Designing a minibinder against a Ponticaulis VapC ribonuclease

The binder covers a mostly helical surface of the VapC toxin family PIN domain ribonuclease from Ponticaulis sp. There, a tryptophan, an isoleucine and several leucines form a hydrophobic patch among charged side chains and neighboring loops. All structures and outcomes described here come from computation, and none has been measured in the lab.

Target sequence: MLDGADVFLDTSVLLYAALSKQDAPASFEKARQIILEENFATSSLILTEFFDIATNRGAVPLRKQAAADWIEKLALKPCQTVDSGLVKEGVALSAELEIPLRDALLILSARRLSCSKIYTERLYGLRLPDLEIINPFK

Starting binder, 74 residues: MSLFSGLSSEDRRRRRRLRRRLMRLFNPLLLISADLRSEERRRRGGSSSSEVEAIFDLIHAIMEYLVRLMRRLR

In silico complex, binder last:
Amino acid sequence: MLDGADVFLDTSVLLYAALSKQDAPASFEKARQIILEENFATSSLILTEFFDIATNRGAVPLRKQAAADWIEKLALKPCQTVDSGLVKEGVALSAELEIPLRDALLILSARRLSCSKIYTERLYGLRLPDLEIINPFK
Amino acid sequence: MSLFSGLSSEDRRRRRRLRRRLMRLFNPLLLISADLRSEERRRRGGSSSSEVEAIFDLIHAIMEYLVRLMRRLR
């Protein structure tokens, strides 16, 4: 039985909250507000992407210990495991919607956790009957 | 123990409200913990580093405890 959440967060939300105070302060503040106020969830794919990008990119990357601490806390929230079954479903959905596999996995993970919303800068304009895709930074 | 056995609809609504309140305590601690770790990189001082680690551990333990409470209210 999976824990549920209201909102699924794409990797960029976490990156803004962790890294962007100086170079994108409005996005930083919005991402922090989302984390404070929402019953949010992530997935093992999102956490993996966060660690890799946060420790390797930007003018001042996070130290690996700081990124690991973020992972440790984020893992206490609902987190969708991305196993081979979900990946196979993602391949089918990716072909159906003509979107990248990782974006299909974003949608499937949100569905598995019964989220009603996805916060992402990707998939702009995509309309789904069961999920509201929102770019909170626009 | 008395709070959550043999749930009625009324008890389920009460549990959801309690979980939401606990989440409001949990979410800020995540950000506080992240900020404390980030601030540590610029500060130097042997005993203060040790004290910061103790505070960090306490915050994490509180967060784990809050998760256990929220799960019991499901």

At the start, the binder's first helix lays Leu30, Leu31 and Ala34 around target Trp70, while its second helix runs past target Lys73 and Leu76. Every replacement is in the binder, and each variant is compared with its parent, the best design up to that point.

The first variant is E40D, which shortens a first-helix glutamate that has no stable contact with the target. It ranks about level with the parent and is not kept. Asp40 finds no steady partner either, so the interface probably sees little difference.

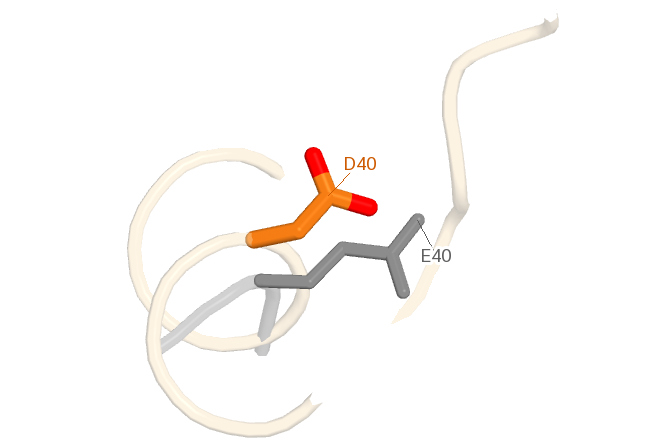
E40D, with no target residue near enough to draw; close-ups show the old side chain in gray, the new one in orange and any target residues in blue. Each close-up shows one of several predicted models, with close polar atoms joined by dashes; the description keeps to bonds found in a majority of the models.

In L30F/L31Q/F56M, the original Leu30 rests against target Trp70, Lys73 and Leu74, and Leu31 against target Arg32, Ile35, Leu36 and Trp70. Phe56, on the second helix, has no steady partner. The variant ranks far lower and cannot be placed reliably on the target. A bulky ring and a polar amide may fit the hydrophobic patch poorly, though the individual effects cannot be separated.

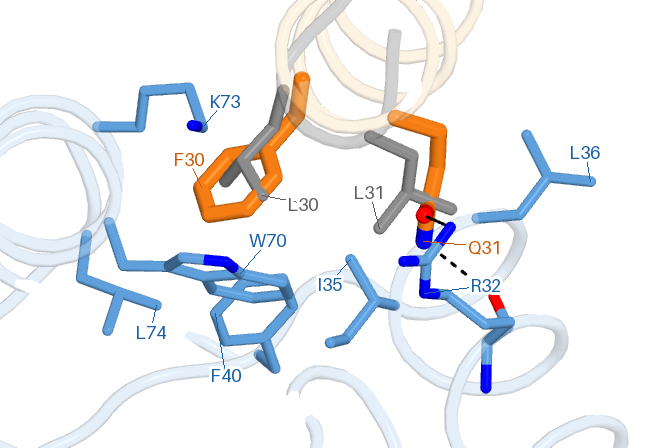
L30F and L31Q with target Arg32, Ile35, Leu36, Trp70, Lys73 and Leu74.

R37N replaces a first-helix arginine that touches target Ala66 and forms a salt bridge with target Asp69. The ranking hardly moves, and the parent stays. Asn37 only grazes target Gln65, Ala66 and Asp69, which suggests that the salt bridge adds little here.

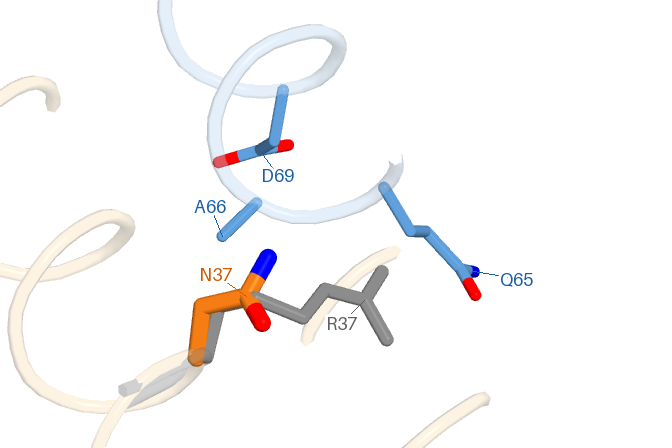
R37N with target Gln65, Ala66 and Asp69.

L30Y/R37S/M63S changes that same arginine, the leucine beside target Trp70, and Met63, which leans on target Lys73 and Leu76 from the second helix. This combination ranks far lower, with no trustworthy binding geometry. Since Arg37 has just proved replaceable, the likelier causes are the large tyrosine at 30, the loss of methionine's nonpolar bulk at 63, or both.

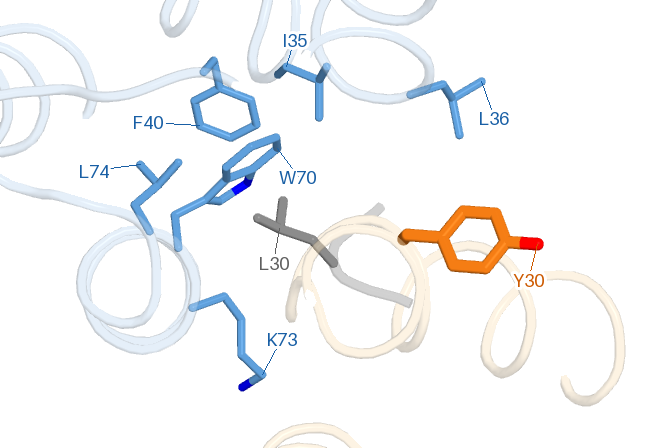
L30Y, superimposed on the parent's pose, with target Ile35, Leu36, Phe40, Trp70, Lys73 and Leu74.

S38E/S48A/F56T alters residues with no lasting target contact, in the first helix, the connecting loop and the second helix respectively. It ranks higher and becomes the parent. Thr56 makes a backbone hydrogen bond with target Lys73, Ala48 brushes target Gln65, and Glu38 has no steady partner. Elsewhere, binder Glu53 gains a hydrogen bond to target Gln65, and binder His60 meets target Leu76. Removing the phenyl ring may let the second helix settle closer, but no single replacement can take the credit.

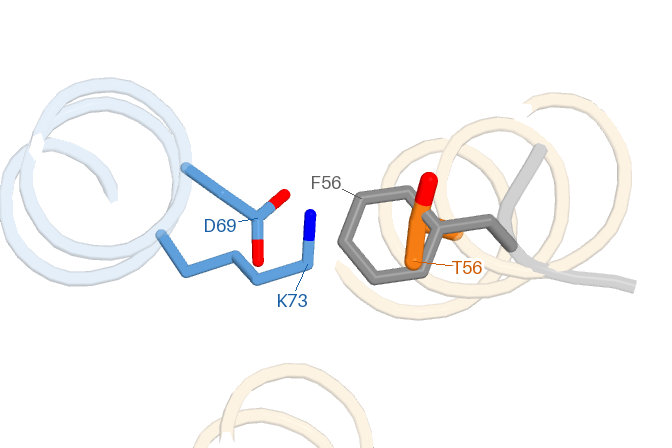
F56T with target Asp69 and Lys73.

V67W puts a large ring in place of a second-helix valine that just reaches target Leu76. The variant ranks lower. Trp67 lies against target Pro78, but the hydrogen bond from binder Glu53 to target Gln65 disappears. Making room for the indole may nudge the helix, so that a local gain costs a contact farther along.

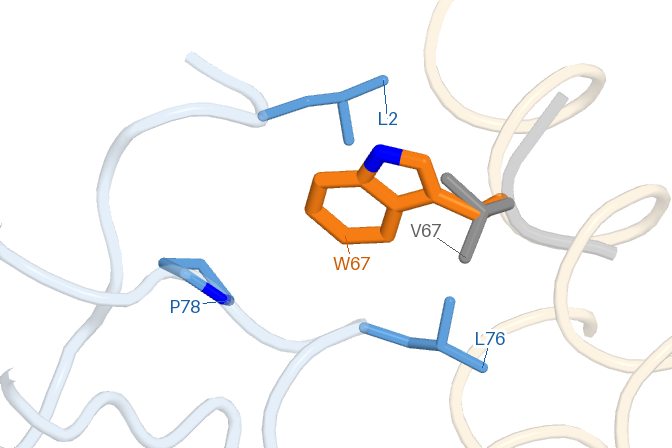
V67W with target Leu2, Leu76 and Pro78.

R37N returns on the current parent, where Arg37 lies along target Gln65, Ala66 and Asp69 without a salt bridge. This time it ranks higher and is carried forward. Asn37 sits against target Ala66 and hydrogen-bonds to target Asp69. The earlier replacements have presumably brought the short amide within reach of its partner, showing how a replacement's value can depend on its background.

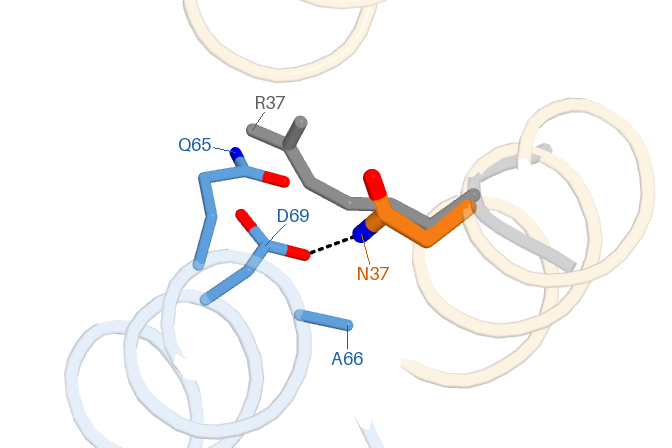
R37N beside target Gln65, Ala66 and Asp69.

N27L/A34I/R42H falls entirely in the first helix. Asn27 hydrogen-bonds to the target backbone at Ile35, Leu36 and Glu38, Ala34 rests on target Trp70, and Arg42 skims target Gln22. The result ranks far lower, and its position on the target is uncertain. A leucine side chain cannot make the amide's hydrogen bonds, which is a plausible cause, although isoleucine could also crowd the tryptophan.

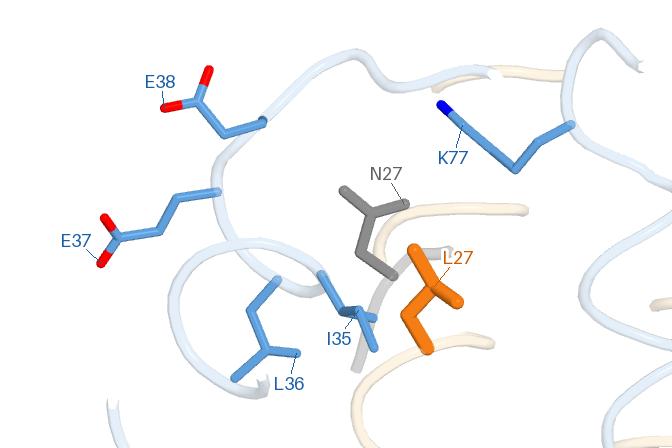
N27L with target Ile35, Leu36, Glu37, Glu38 and Lys77.

With F26L/L31A/E53D, each side chain gets smaller. Phe26 covers target Leu76 and Lys77, Leu31 contacts target Arg32, Ile35 and Leu36, and Glu53 now only grazes target Gln65. The variant ranks far below the parent. Leu26 keeps only target Leu76, Ala31 keeps only target Arg32, and Asp53 has no steady contact. The binder shifts, picking up some contacts while its Ser33 loses target Asp69 and Lys73 and its Asn37 loses target Ala66. Alanine may be too short to hold the helix against the hydrophobic patch.

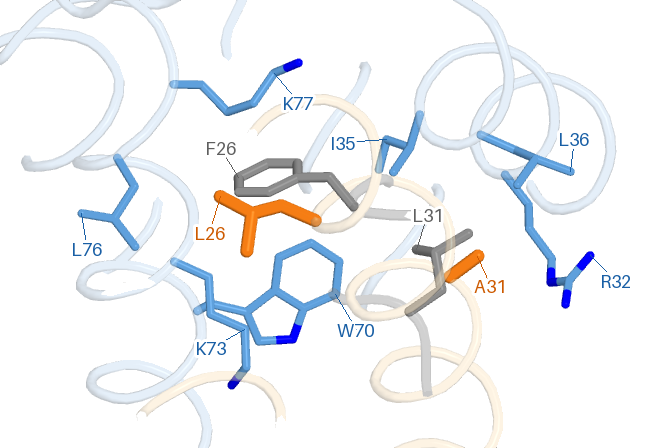
L31A and F26L with target Arg32, Ile35, Leu36, Leu76 and Lys77.

E40D is tried again, with Glu40 still lacking a stable partner. The rank is essentially unchanged, so the parent remains. Asp40 does form a salt bridge with target Arg63, but an exposed ion pair competes with water and may bring little net gain.

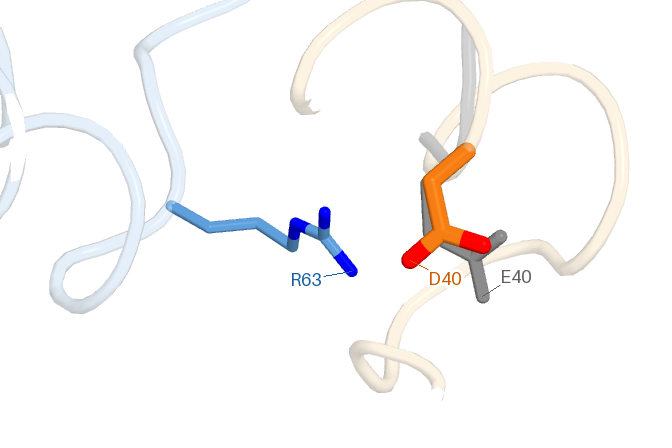
E40D with target Arg63.

S47T adds a methyl group to a loop serine that makes no steady target contact. It ranks about the same and is dropped. Thr47 does not engage the target either, which probably explains the indifference.

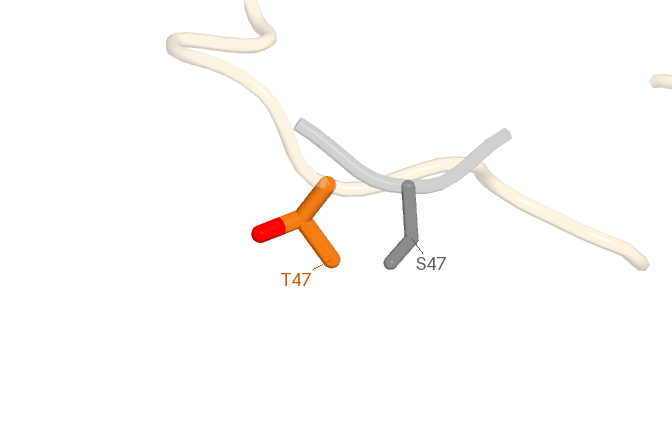
S47T, with no target residue close enough to show.

In F26K/A34G/R74N, the outgoing residues are Phe26 on target Leu76 and Lys77, Ala34 on target Trp70, and the C-terminal Arg74, which pairs with target Asp3. This one ranks lower. Lys26 hydrogen-bonds to the backbone of target Leu76 and stays against target Lys77, but Gly34 scarcely reaches target Asp69 and Trp70, and Asn74 loses the salt bridge. New contacts from binder Asn27 and Thr56 evidently do not compensate. Glycine's thin packing and low helix propensity could be responsible, as could the missing charge pair.

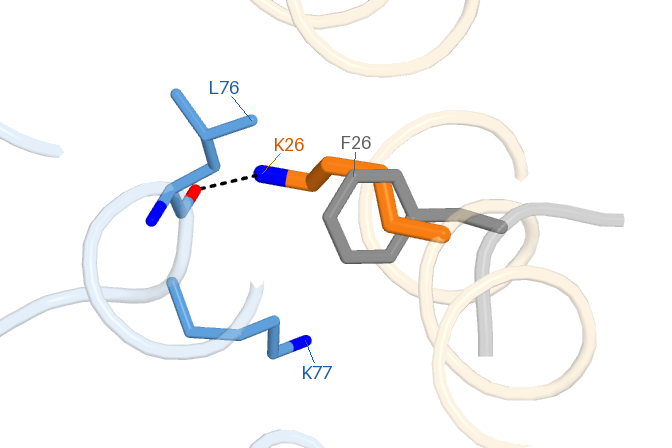
F26K with target Leu76 and Lys77.

M23Y/F26D/H60D changes Phe26 again, along with Met23, which lightly touches target Asn39 and Lys77, and His60, which sits on target Glu72 and Leu76. It ranks far lower. Tyr23 spreads over target Asn39, Lys77 and Pro78 and hydrogen-bonds to the backbone of target Phe40, whereas Asp26 hardly meets target Lys77. Asp60 pairs with target Lys73 but also lies close to the negative target Glu72. That repulsion and the reduced cover on target Leu76 may outweigh the new contacts.

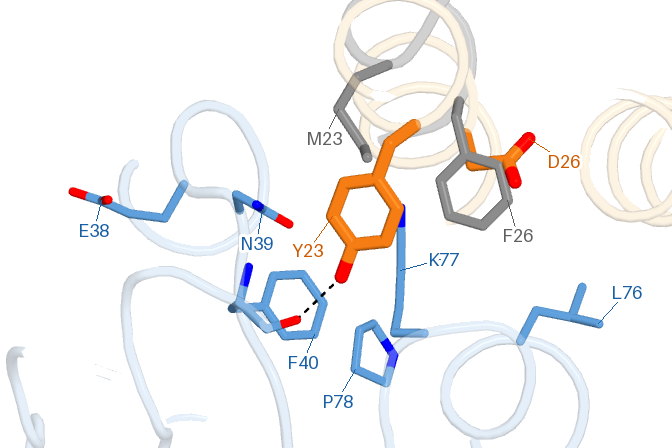
M23Y and F26D with target Asn39, Phe40, Leu76, Lys77 and Pro78.

A34Q/N37H/R41Q runs along one face of the first helix, where Ala34 meets target Trp70, Asn37 meets target Ala66 and Asp69, and Arg41 meets target Val60. The variant ranks much lower. Gln34 presses against target Asp69 and Trp70 and bonds to the latter's backbone, His37 loses the hydrogen bond to target Asp69, and Gln41 touches target Arg63. Binder Ser33 also loses its bond to that aspartate, while binder Thr56 and Ile59 let go of target Lys73. Larger residues at 34 and 37 may wedge this region apart.

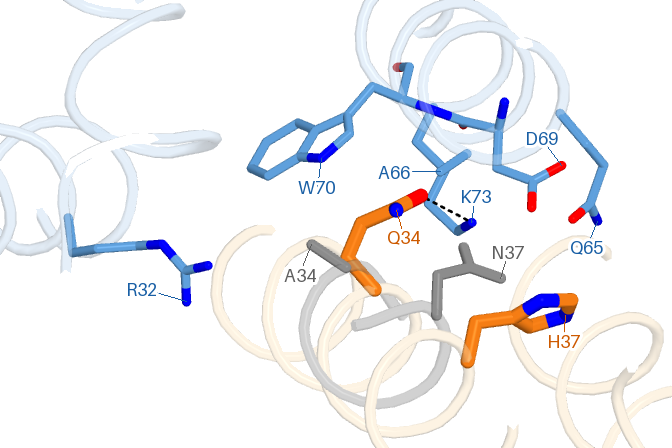
A34Q and N37H with target Gln65, Ala66, Asp69, Trp70 and Lys73.

F26S/E40D/R41Q replaces the ring on target Leu76 and Lys77, the unpartnered Glu40, and the arginine on target Val60. It ranks higher and takes over as parent. Ser26 hydrogen-bonds to target Lys77, and Asp40 forms a salt bridge with target Arg63. Gln41 lies along target Leu62 and Arg63 and bonds to the target backbone at Pro61 and Arg63. Binder Arg19 and Arg20 also gain salt bridges to target Asp3 and Asp6 respectively, and binder Met23 gains a backbone hydrogen bond with target Lys77. The benefit may come from polar contacts at both ends of the site, though it cannot be assigned to one replacement. Phe26 is evidently dispensable in this setting, and R41Q shows that a member of a poor combination can belong to a good one.

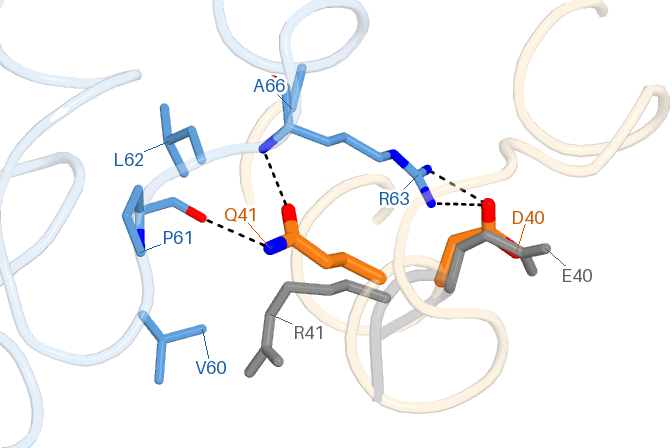
R41Q and E40D with target Val60, Pro61, Leu62, Arg63 and Ala66.

In R24N/S33R/E38F, the parent's Arg24 rests on target Glu38 and Asn39, its Ser33 bonds to target Asp69 and touches target Lys73, and its own Glu38 now pairs with target Arg32. The variant ranks far lower, and no dependable model of its complex emerges. Arginine may be too large or too positive beside target Lys73, and phenylalanine cannot keep the salt bridge, but there are no reliable contacts to settle the cause.

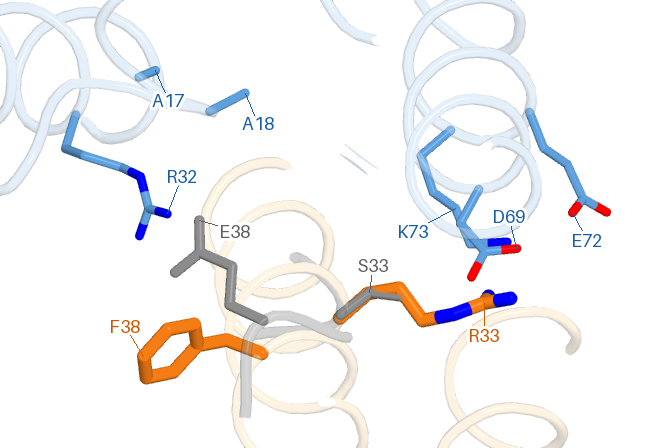
S33R and E38F with target Arg32, Asp69, Glu72 and Lys73.

The best design overall carries F26S/R37N/S38E/E40D/R41Q/S48A/F56T. It ranks far higher than the start, and its interface is predicted with confidence.

Final sequence: MSLFSGLSSEDRRRRRRLRRRLMRLSNPLLLISADLNEEDQRRRGGSASSEVEAITDLIHAIMEYLVRLMRRLR

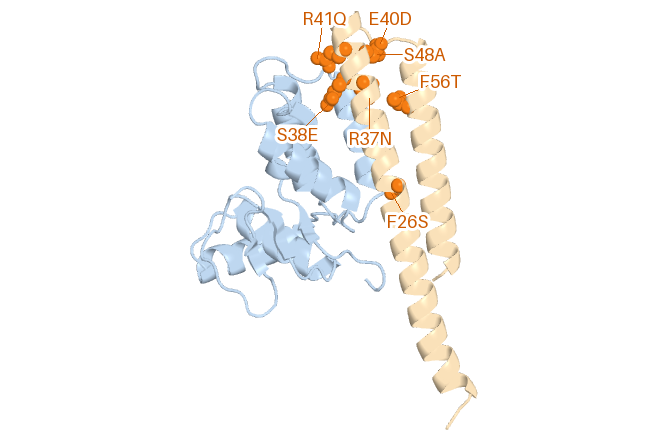
The final complex, with the target in pale blue, the binder in pale orange and side chains that differ from the start as orange spheres.

Against this target, the predictions favor a compact hydrophobic center: binder Leu30 on target Trp70 and Leu74, Leu31 on target Ile35 and Leu36, a small Ala34 against the tryptophan, and Met63 and His60 covering target Leu76. Beside that center, they favor an amide at binder position 27 to bond with the target backbone, and short polar residues, Ser33 and Asn37, facing target Asp69. At the edges, the preferred design has Ser26 at target Lys77, Thr56 at target Lys73, Asp40 and Gln41 at the loop around target Arg63, acids facing target Arg32, and arginines facing target Asp3 and Asp6.

The predictions disfavor tryptophan at binder position 67. They also disfavor variants with an aromatic ring at 30, a small or polar residue at 31, leucine at 27, glycine or a larger residue at 34, arginine at 33, or an acid at 60 beside target Glu72. Those replacements appear only in combinations, so each is a suspect to avoid, with its individual cost unknown.